Mutating a minibinder against a MoaD/ThiS family protein

The target is a MoaD/ThiS family protein from Thermoprotei.

Target sequence: MSPRPVVVEVRGRRGDYHVATLLKWLEELREFLEEELGRRLEVRFVEEDVEYPLLLVDGKLIFEGLPGEEGYLIELIRSSAEG

Starting binder sequence: DPAEARARFYAGLYLRFSKFQARKFKRFVEENSDDPEAIREAGRDAKEMVRRALNYALRMIKLVLPDPDEVERYRRFLEKNHRAFVAYVDELAN

Modelled complex:
């Protein structure tokens, strides 16, 4: 049985600059995050009318808005997926 | 020591990220050898991203370690590794 992917979900308004930035960072970081976690990464976008984007890992809300830099995003995902 | 373990986590994360970016850039150079402008642009982008990752790691190490001498030792070590990363990228881009 294959390990389940880590599901990283961004919820927000289509066309929102911060949503676009999050999705861009996740795609740029995908391979690195997969190496770090030893698991595949599945990135999803769910359109939702919220003031600022929501970042979920495996269904758990871990951050609201845009993390200030890529290193913080990496830490948030790695910490959440491991525990 | 929990503080030391956290500092090693951030330092390790930076070191692994910079090594990953170096491998990724080398693959890009190999795949795009006929386009030196694309190589130079990719090299600049890699250096900017890895520098931001270094800055984040150093900030977090400073926050978690109480002893400023230990923070300075981490800073010198990581800065040296960062200079090696930059030199590698510059060499591949020539």

All structures and binding changes described here are computer predictions, not laboratory measurements.

Q: What happens when the binder's first helix has arginine 23 changed to threonine?

A: The predicted effect is strongly negative, and the starting design remains the running best. Arg23 forms a salt bridge with the target's Glu35, whereas the Thr23 variant cannot be placed on the target with confidence. A short, neutral side chain probably cannot replace that long-reaching positive charge.

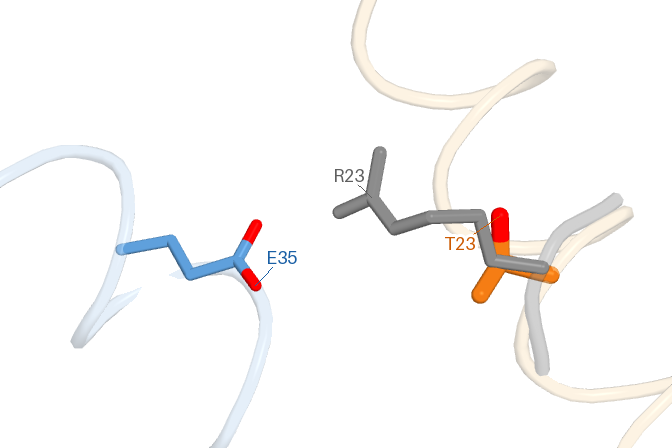
Arginine 23 to threonine near Glu35, with the old side chain in gray, the new one in orange and target residues in blue. In every panel, a dashed line is a polar contact in that particular model; the discussion ignores those that don't recur across predictions.

Q: How does arginine 59 to leucine, in the binder's second helix, fare?

A: It scores below the running best and is dropped. Arg59 pairs with Glu69 in a target loop, while Leu59 makes no lasting contact. Leucine has no charge to offer a carboxylate, so the lost salt bridge is the likely cost.

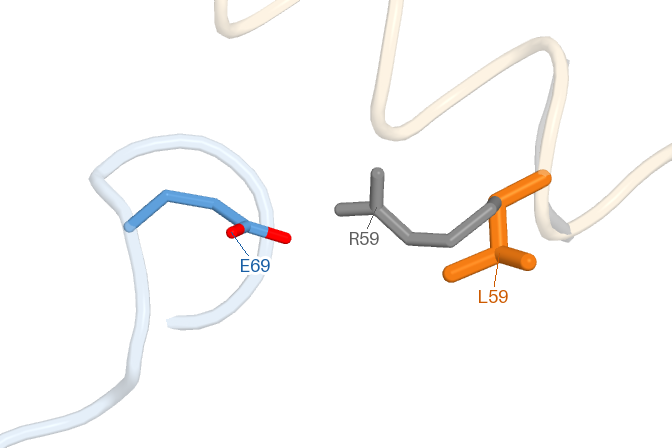
Arginine 59 to leucine, with the target's Glu69.

Q: What does arginine 16 to isoleucine do in the first helix?

A: This variant is expected to be a much weaker binder and is set aside. Arg16 bridges to the target's Glu36 but also lies near the like charge of the target's Arg78. With isoleucine, the binder's placement becomes uncertain, suggesting that the attraction matters more than any repulsion.

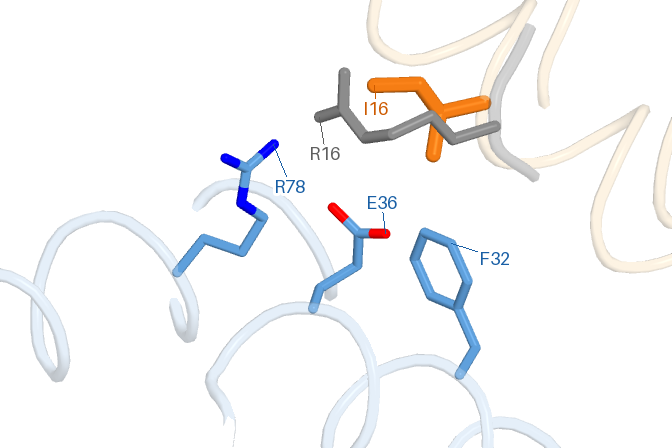
Arginine 16 to isoleucine, with the target's Phe32, Glu36 and Arg78.

Q: And tyrosine 56 to asparagine, in the second helix?

A: The mutation is predicted to weaken binding greatly and is not kept. Tyr56 lies against the target's Glu69, Gly71 and Tyr72 and hydrogen bonds to its Glu75. The Asn56 variant yields no reliable complex. Asparagine can form hydrogen bonds too, but presumably lacks the reach and broad ring needed here.

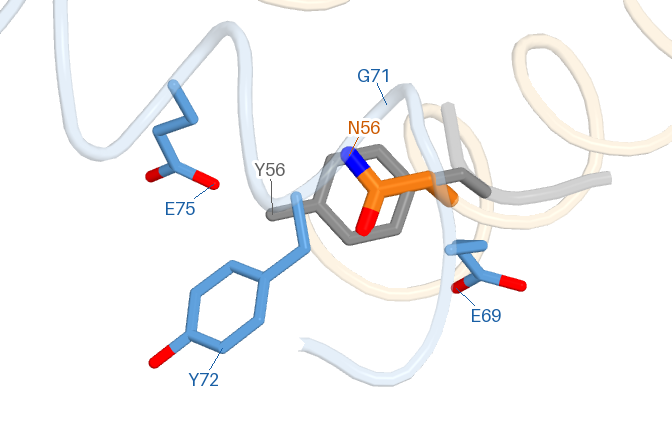
Tyrosine 56 to asparagine, with the target's Glu69, Gly71, Tyr72 and Glu75.

Q: What comes of leucine 13 to alanine, in the first helix?

A: It scores far below the running best, which stays unchanged. Leu13 nestles against the target's Phe32 and Ile74, and with alanine the binder has no dependable position on the target. A lone methyl group probably leaves a gap over this hydrophobic patch.

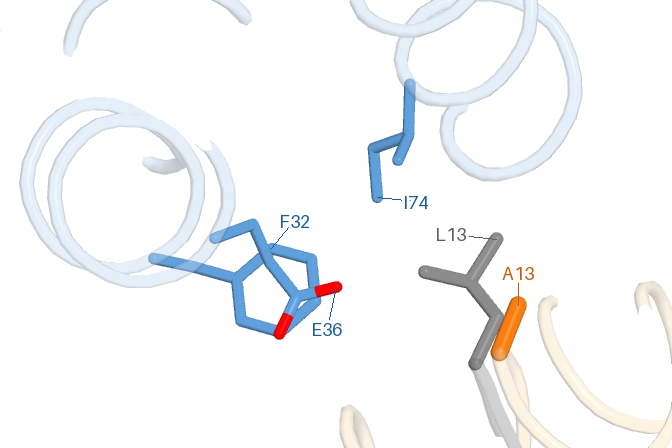
Leucine 13 to alanine, with the target's Phe32, Glu36 and Ile74.

Q: How does alanine 46 to lysine, in the second helix, turn out?

A: The predicted effect is positive, and this variant becomes the running best. Neither Ala46 nor Lys46 is in consistent contact with the target, so contacts do not explain the gain. Extra positive charge might suit such a glutamate-rich site, but that is conjecture.

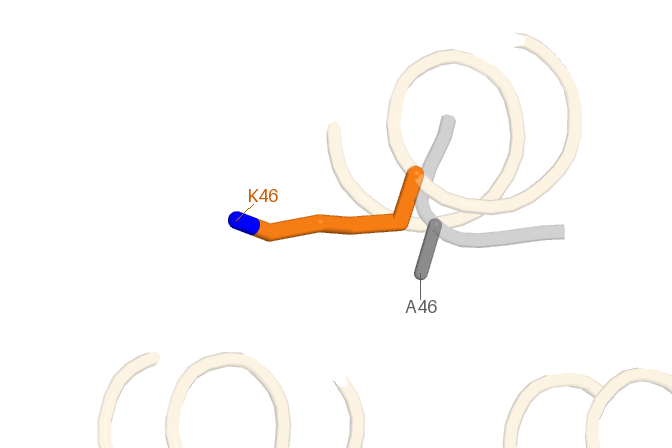
Alanine 46 to lysine, with no target residue near enough to draw.

Q: What is the effect of arginine 27 to glutamine, in the first helix?

A: The variant scores about level with the running best and is not adopted. Gln27 gives up the salt bridge that Arg27 makes with the target's Glu31, but the binder's Lys24, one helical turn away, forms one instead. That handover may explain why little changes.

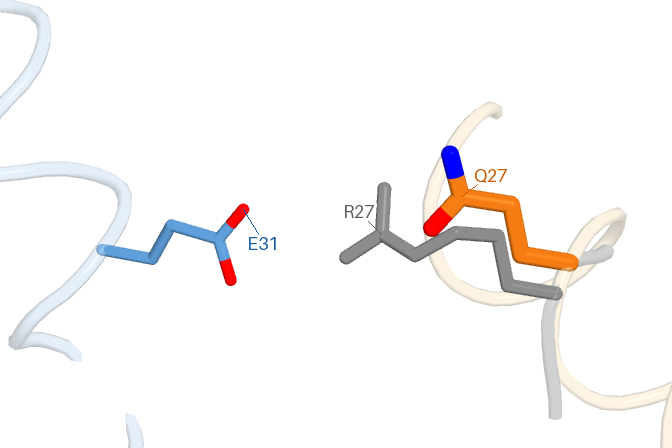
Arginine 27 to glutamine, with the target's Glu31.

Q: What about phenylalanine 9 to glycine, in the same helix?

A: Predicted binding is essentially unchanged, so Phe9 stays. Its ring rests against the target's Arg78. Glycine loses that contact, but the binder's Leu13 now meets Arg78, which may compensate.

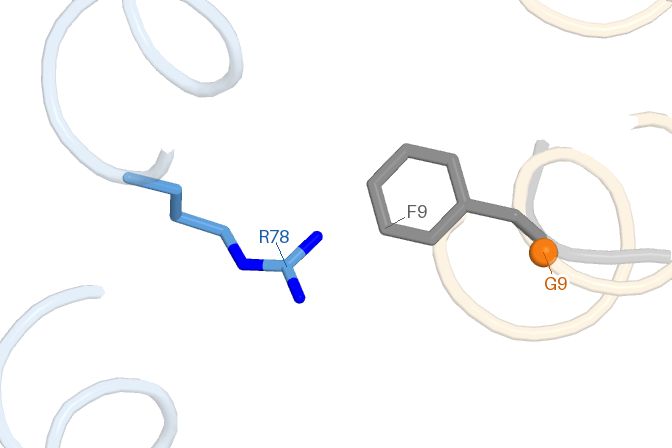
Phenylalanine 9 to glycine, with the target's Arg78.

Q: How does phenylalanine 20 to methionine, also in the first helix, compare?

A: The predicted effect is neutral, and the mutation is not carried forward. Met20 covers the same target residues as Phe20, namely Glu31, Phe32 and Glu35, so a large, flexible hydrophobic side chain seems able to stand in for the ring. The binder's Arg16 is also no longer close to the target's Arg78, with no evident net benefit.

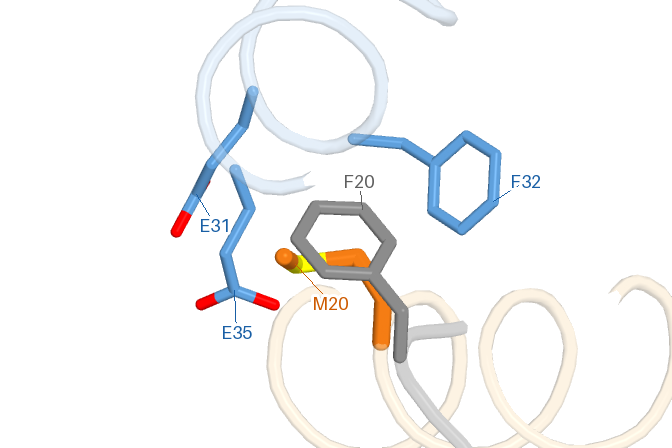
Phenylalanine 20 to methionine, with the target's Glu31, Phe32 and Glu35.

Q: What follows from glutamine 21 to phenylalanine, the next position along?

A: This mutation is predicted to strengthen binding and joins Lys46 in the running best. Gln21 only grazes the target's Glu28, whereas Phe21 settles against the target's Leu29. The ring probably extends the hydrophobic contact begun by the binder's Phe17, which also meets Leu29.

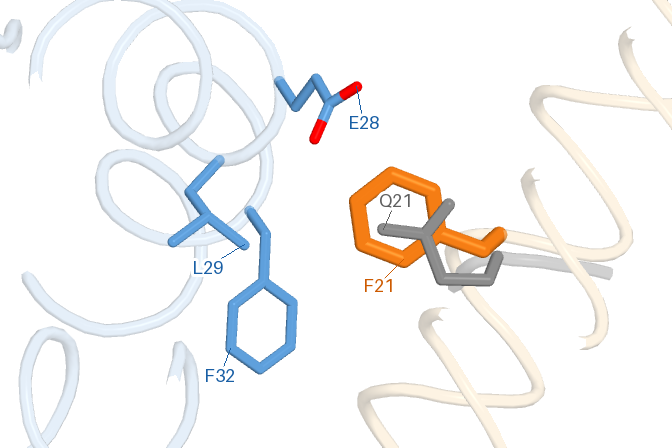
Glutamine 21 to phenylalanine, with the target's Glu28, Leu29 and Phe32.

Q: What does alanine 53 to leucine do in the second helix?

A: The variant scores above the running best and replaces it. Ala53 makes no regular contact with the target, while the longer Leu53 just reaches the target's Gly71 and Ile74. It may fill space beside the hydrophobic patch, though so light a contact is only a tentative explanation.

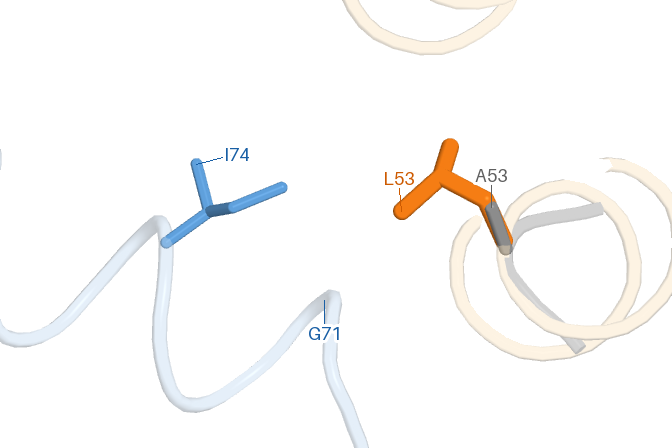
Alanine 53 to leucine, with the target's Gly71 and Ile74.

Q: How does lysine 24 to arginine, in the first helix, fare?

A: It is expected to bind about as well as the running best, which keeps its lysine. In that design Lys24 now forms a salt bridge with the target's Glu31, and Arg24 does the same. Either long, positive side chain appears to serve.

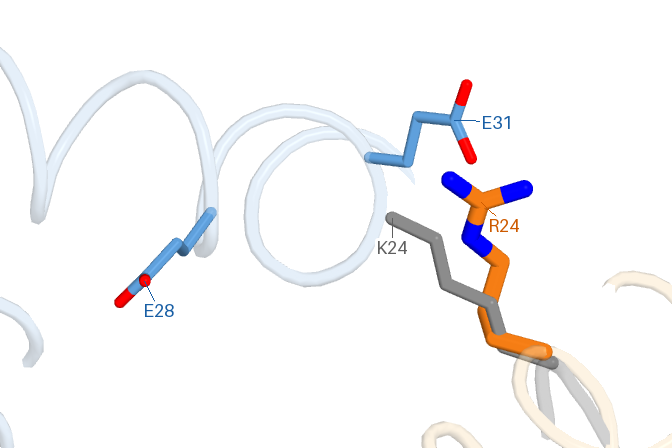
Lysine 24 to arginine, with the target's Glu28 and Glu31.

Q: And arginine 52 to histidine, in the second helix?

A: A weaker binder is expected, so Arg52 is retained. The arginine forms a salt bridge with the target's Glu70, which His52 merely brushes. Histidine is shorter and mostly uncharged at neutral pH, probably making it a poorer partner for glutamate.

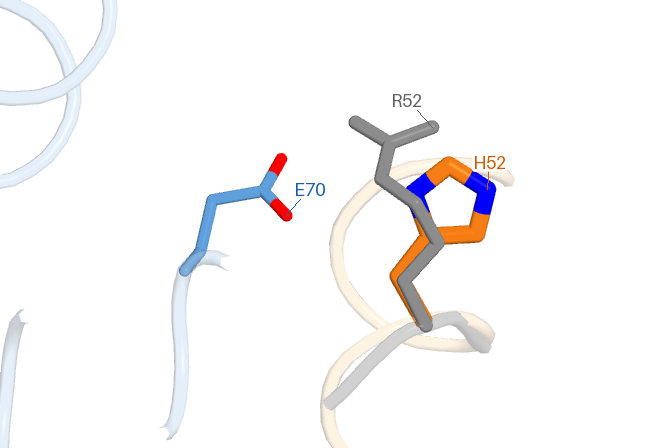
Arginine 52 to histidine, with the target's Glu70.

Q: What happens with arginine 27 to glycine, in the first helix?

A: There is no appreciable predicted effect, and the running best stands. By now Arg27 has only a glancing contact with the target's Glu31, and Gly27 has no persistent one. As with glutamine here, the arginine seems dispensable, probably because the binder's Lys24 can pair with Glu31.

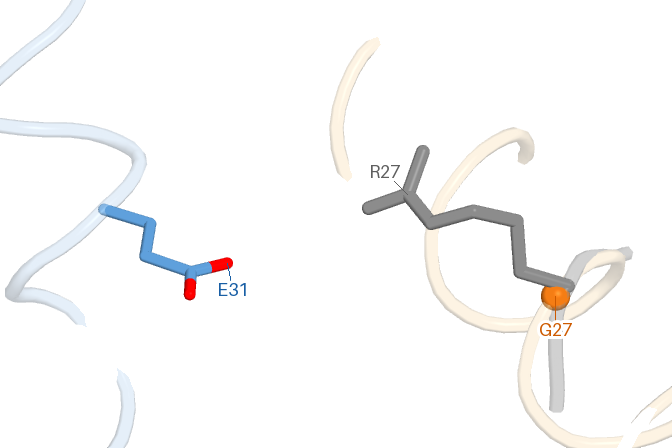
Arginine 27 to glycine, with the target's Glu31.

Q: What comes of phenylalanine 21 to aspartate, in the same helix?

A: The predicted effect is strongly negative, and Phe21 remains. In the running best its ring lies against the target's Phe32, while Asp21 fails to engage the target. The binder's Phe17 also loses contact with the target's Ile74, and its Tyr56 no longer lies snugly against the target's Glu75. Removing hydrophobic bulk and adding negative charge near target glutamates may both unsettle the interface.

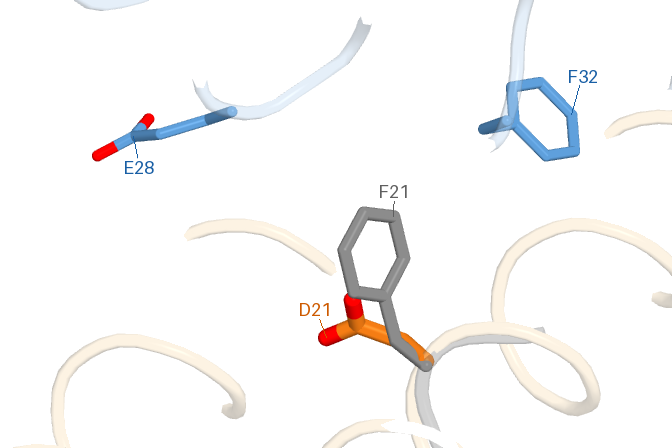
Phenylalanine 21 to aspartate, with the target's Glu28 and Phe32.

Q: How does arginine 16 to threonine, in the first helix, turn out?

A: It is predicted to weaken binding and is discarded. Arg16 now both lies along the target's Glu36 and forms a salt bridge with it, whereas Thr16 only skims Glu36 and the target's Phe32. A small polar group apparently cannot make up for the missing length and charge.

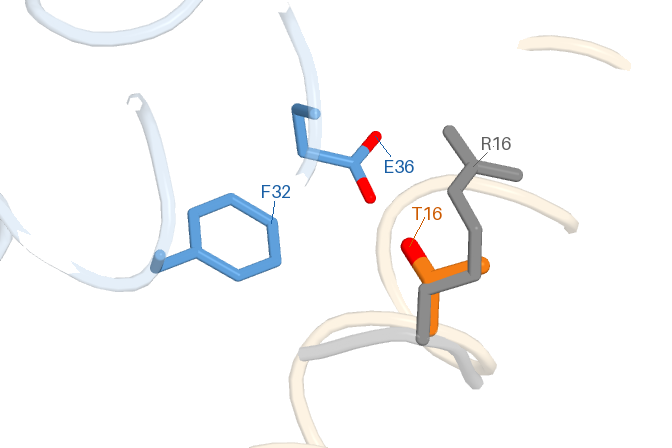
Arginine 16 to threonine, with the target's Phe32 and Glu36.

Q: What about arginine 16 to leucine?

A: This variant scores far below the running best and is also dropped. Leu16 trades the salt bridge for faint contacts with the target's Phe32 and Glu36. Isoleucine, threonine and leucine all lack the positive charge, the likely common cause of their losses. The contacts do not show why threonine costs less.

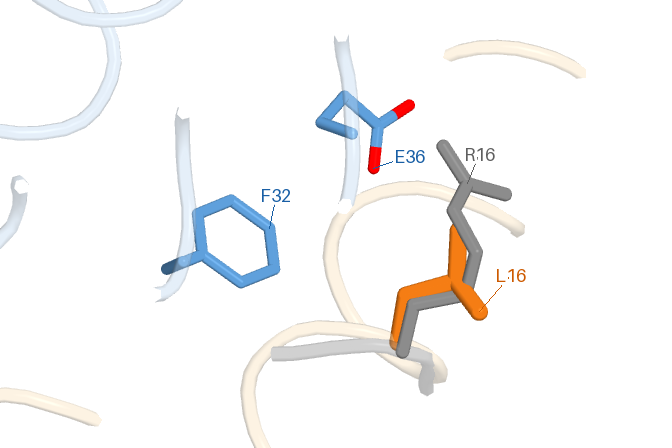
Arginine 16 to leucine, with the target's Phe32 and Glu36.

Q: What does asparagine 81 to lysine do in the binder's third helix?

A: Predicted binding stays about the same, and the mutation is not taken up. Neither residue makes sustained contact with the target. Set beside Lys46, this suggests that positive charge away from the interface does not help automatically.

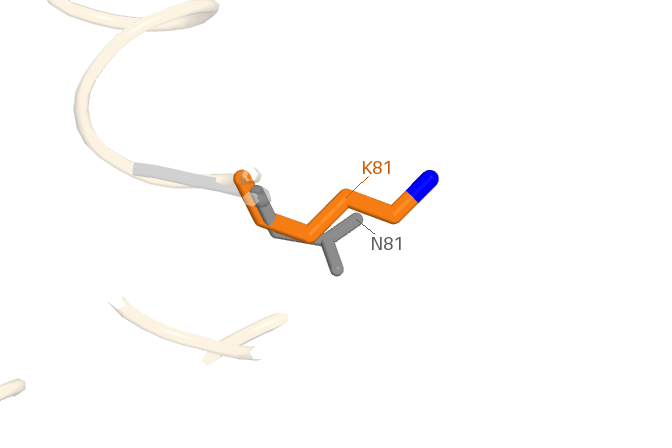
Asparagine 81 to lysine, with no target residue near enough to draw.

Q: Which design is best overall?

A: It is the one combining alanine 46 to lysine, glutamine 21 to phenylalanine and alanine 53 to leucine. It is expected to be a much stronger binder than the starting design, and its interface is predicted with confidence.

Final binder sequence: DPAEARARFYAGLYLRFSKFFARKFKRFVEENSDDPEAIREAGRDKKEMVRRLLNYALRMIKLVLPDPDEVERYRRFLEKNHRAFVAYVDELAN

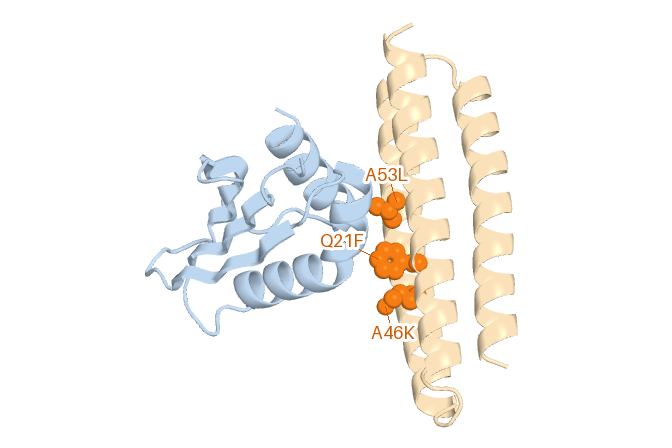
The whole final complex, with the target in pale blue, the binder in pale orange and the side chains that differ from the start as orange spheres.

Q: What does this target want from a binder?

A: The predictions favor a hydrophobic center bordered by positive charges. The binder's Leu13, Phe17, Phe20 and Phe21 gather around the target's Phe32, with Phe17 also reaching its Leu29 and Ile74. Large nonpolar side chains suit these positions, and methionine serves as well as phenylalanine at 20. Leucine is preferred over alanine at nearby 53. The binder's Tyr56 supplies both a broad ring and a hydrogen bond to the target's Glu75. Its Tyr10 also bonds to Glu75 but, like Phe17, is never varied.

Around that center, the predictions favor long, positive side chains facing glutamates. The binder's Arg16, Arg23, Arg52 and Arg59 pair with the target's Glu36, Glu35, Glu70 and Glu69, respectively, and either lysine or arginine at binder position 24 pairs with its Glu31. Binder positions 9, 27 and 81 tolerate the changes tried, and lysine is favored at 46 for reasons the contacts leave open.

The changes to avoid, according to the predictions, are shrinking the binder's Leu13 or Tyr56, putting an acidic residue at its position 21, and replacing any of those four arginines with a shorter, uncharged side chain.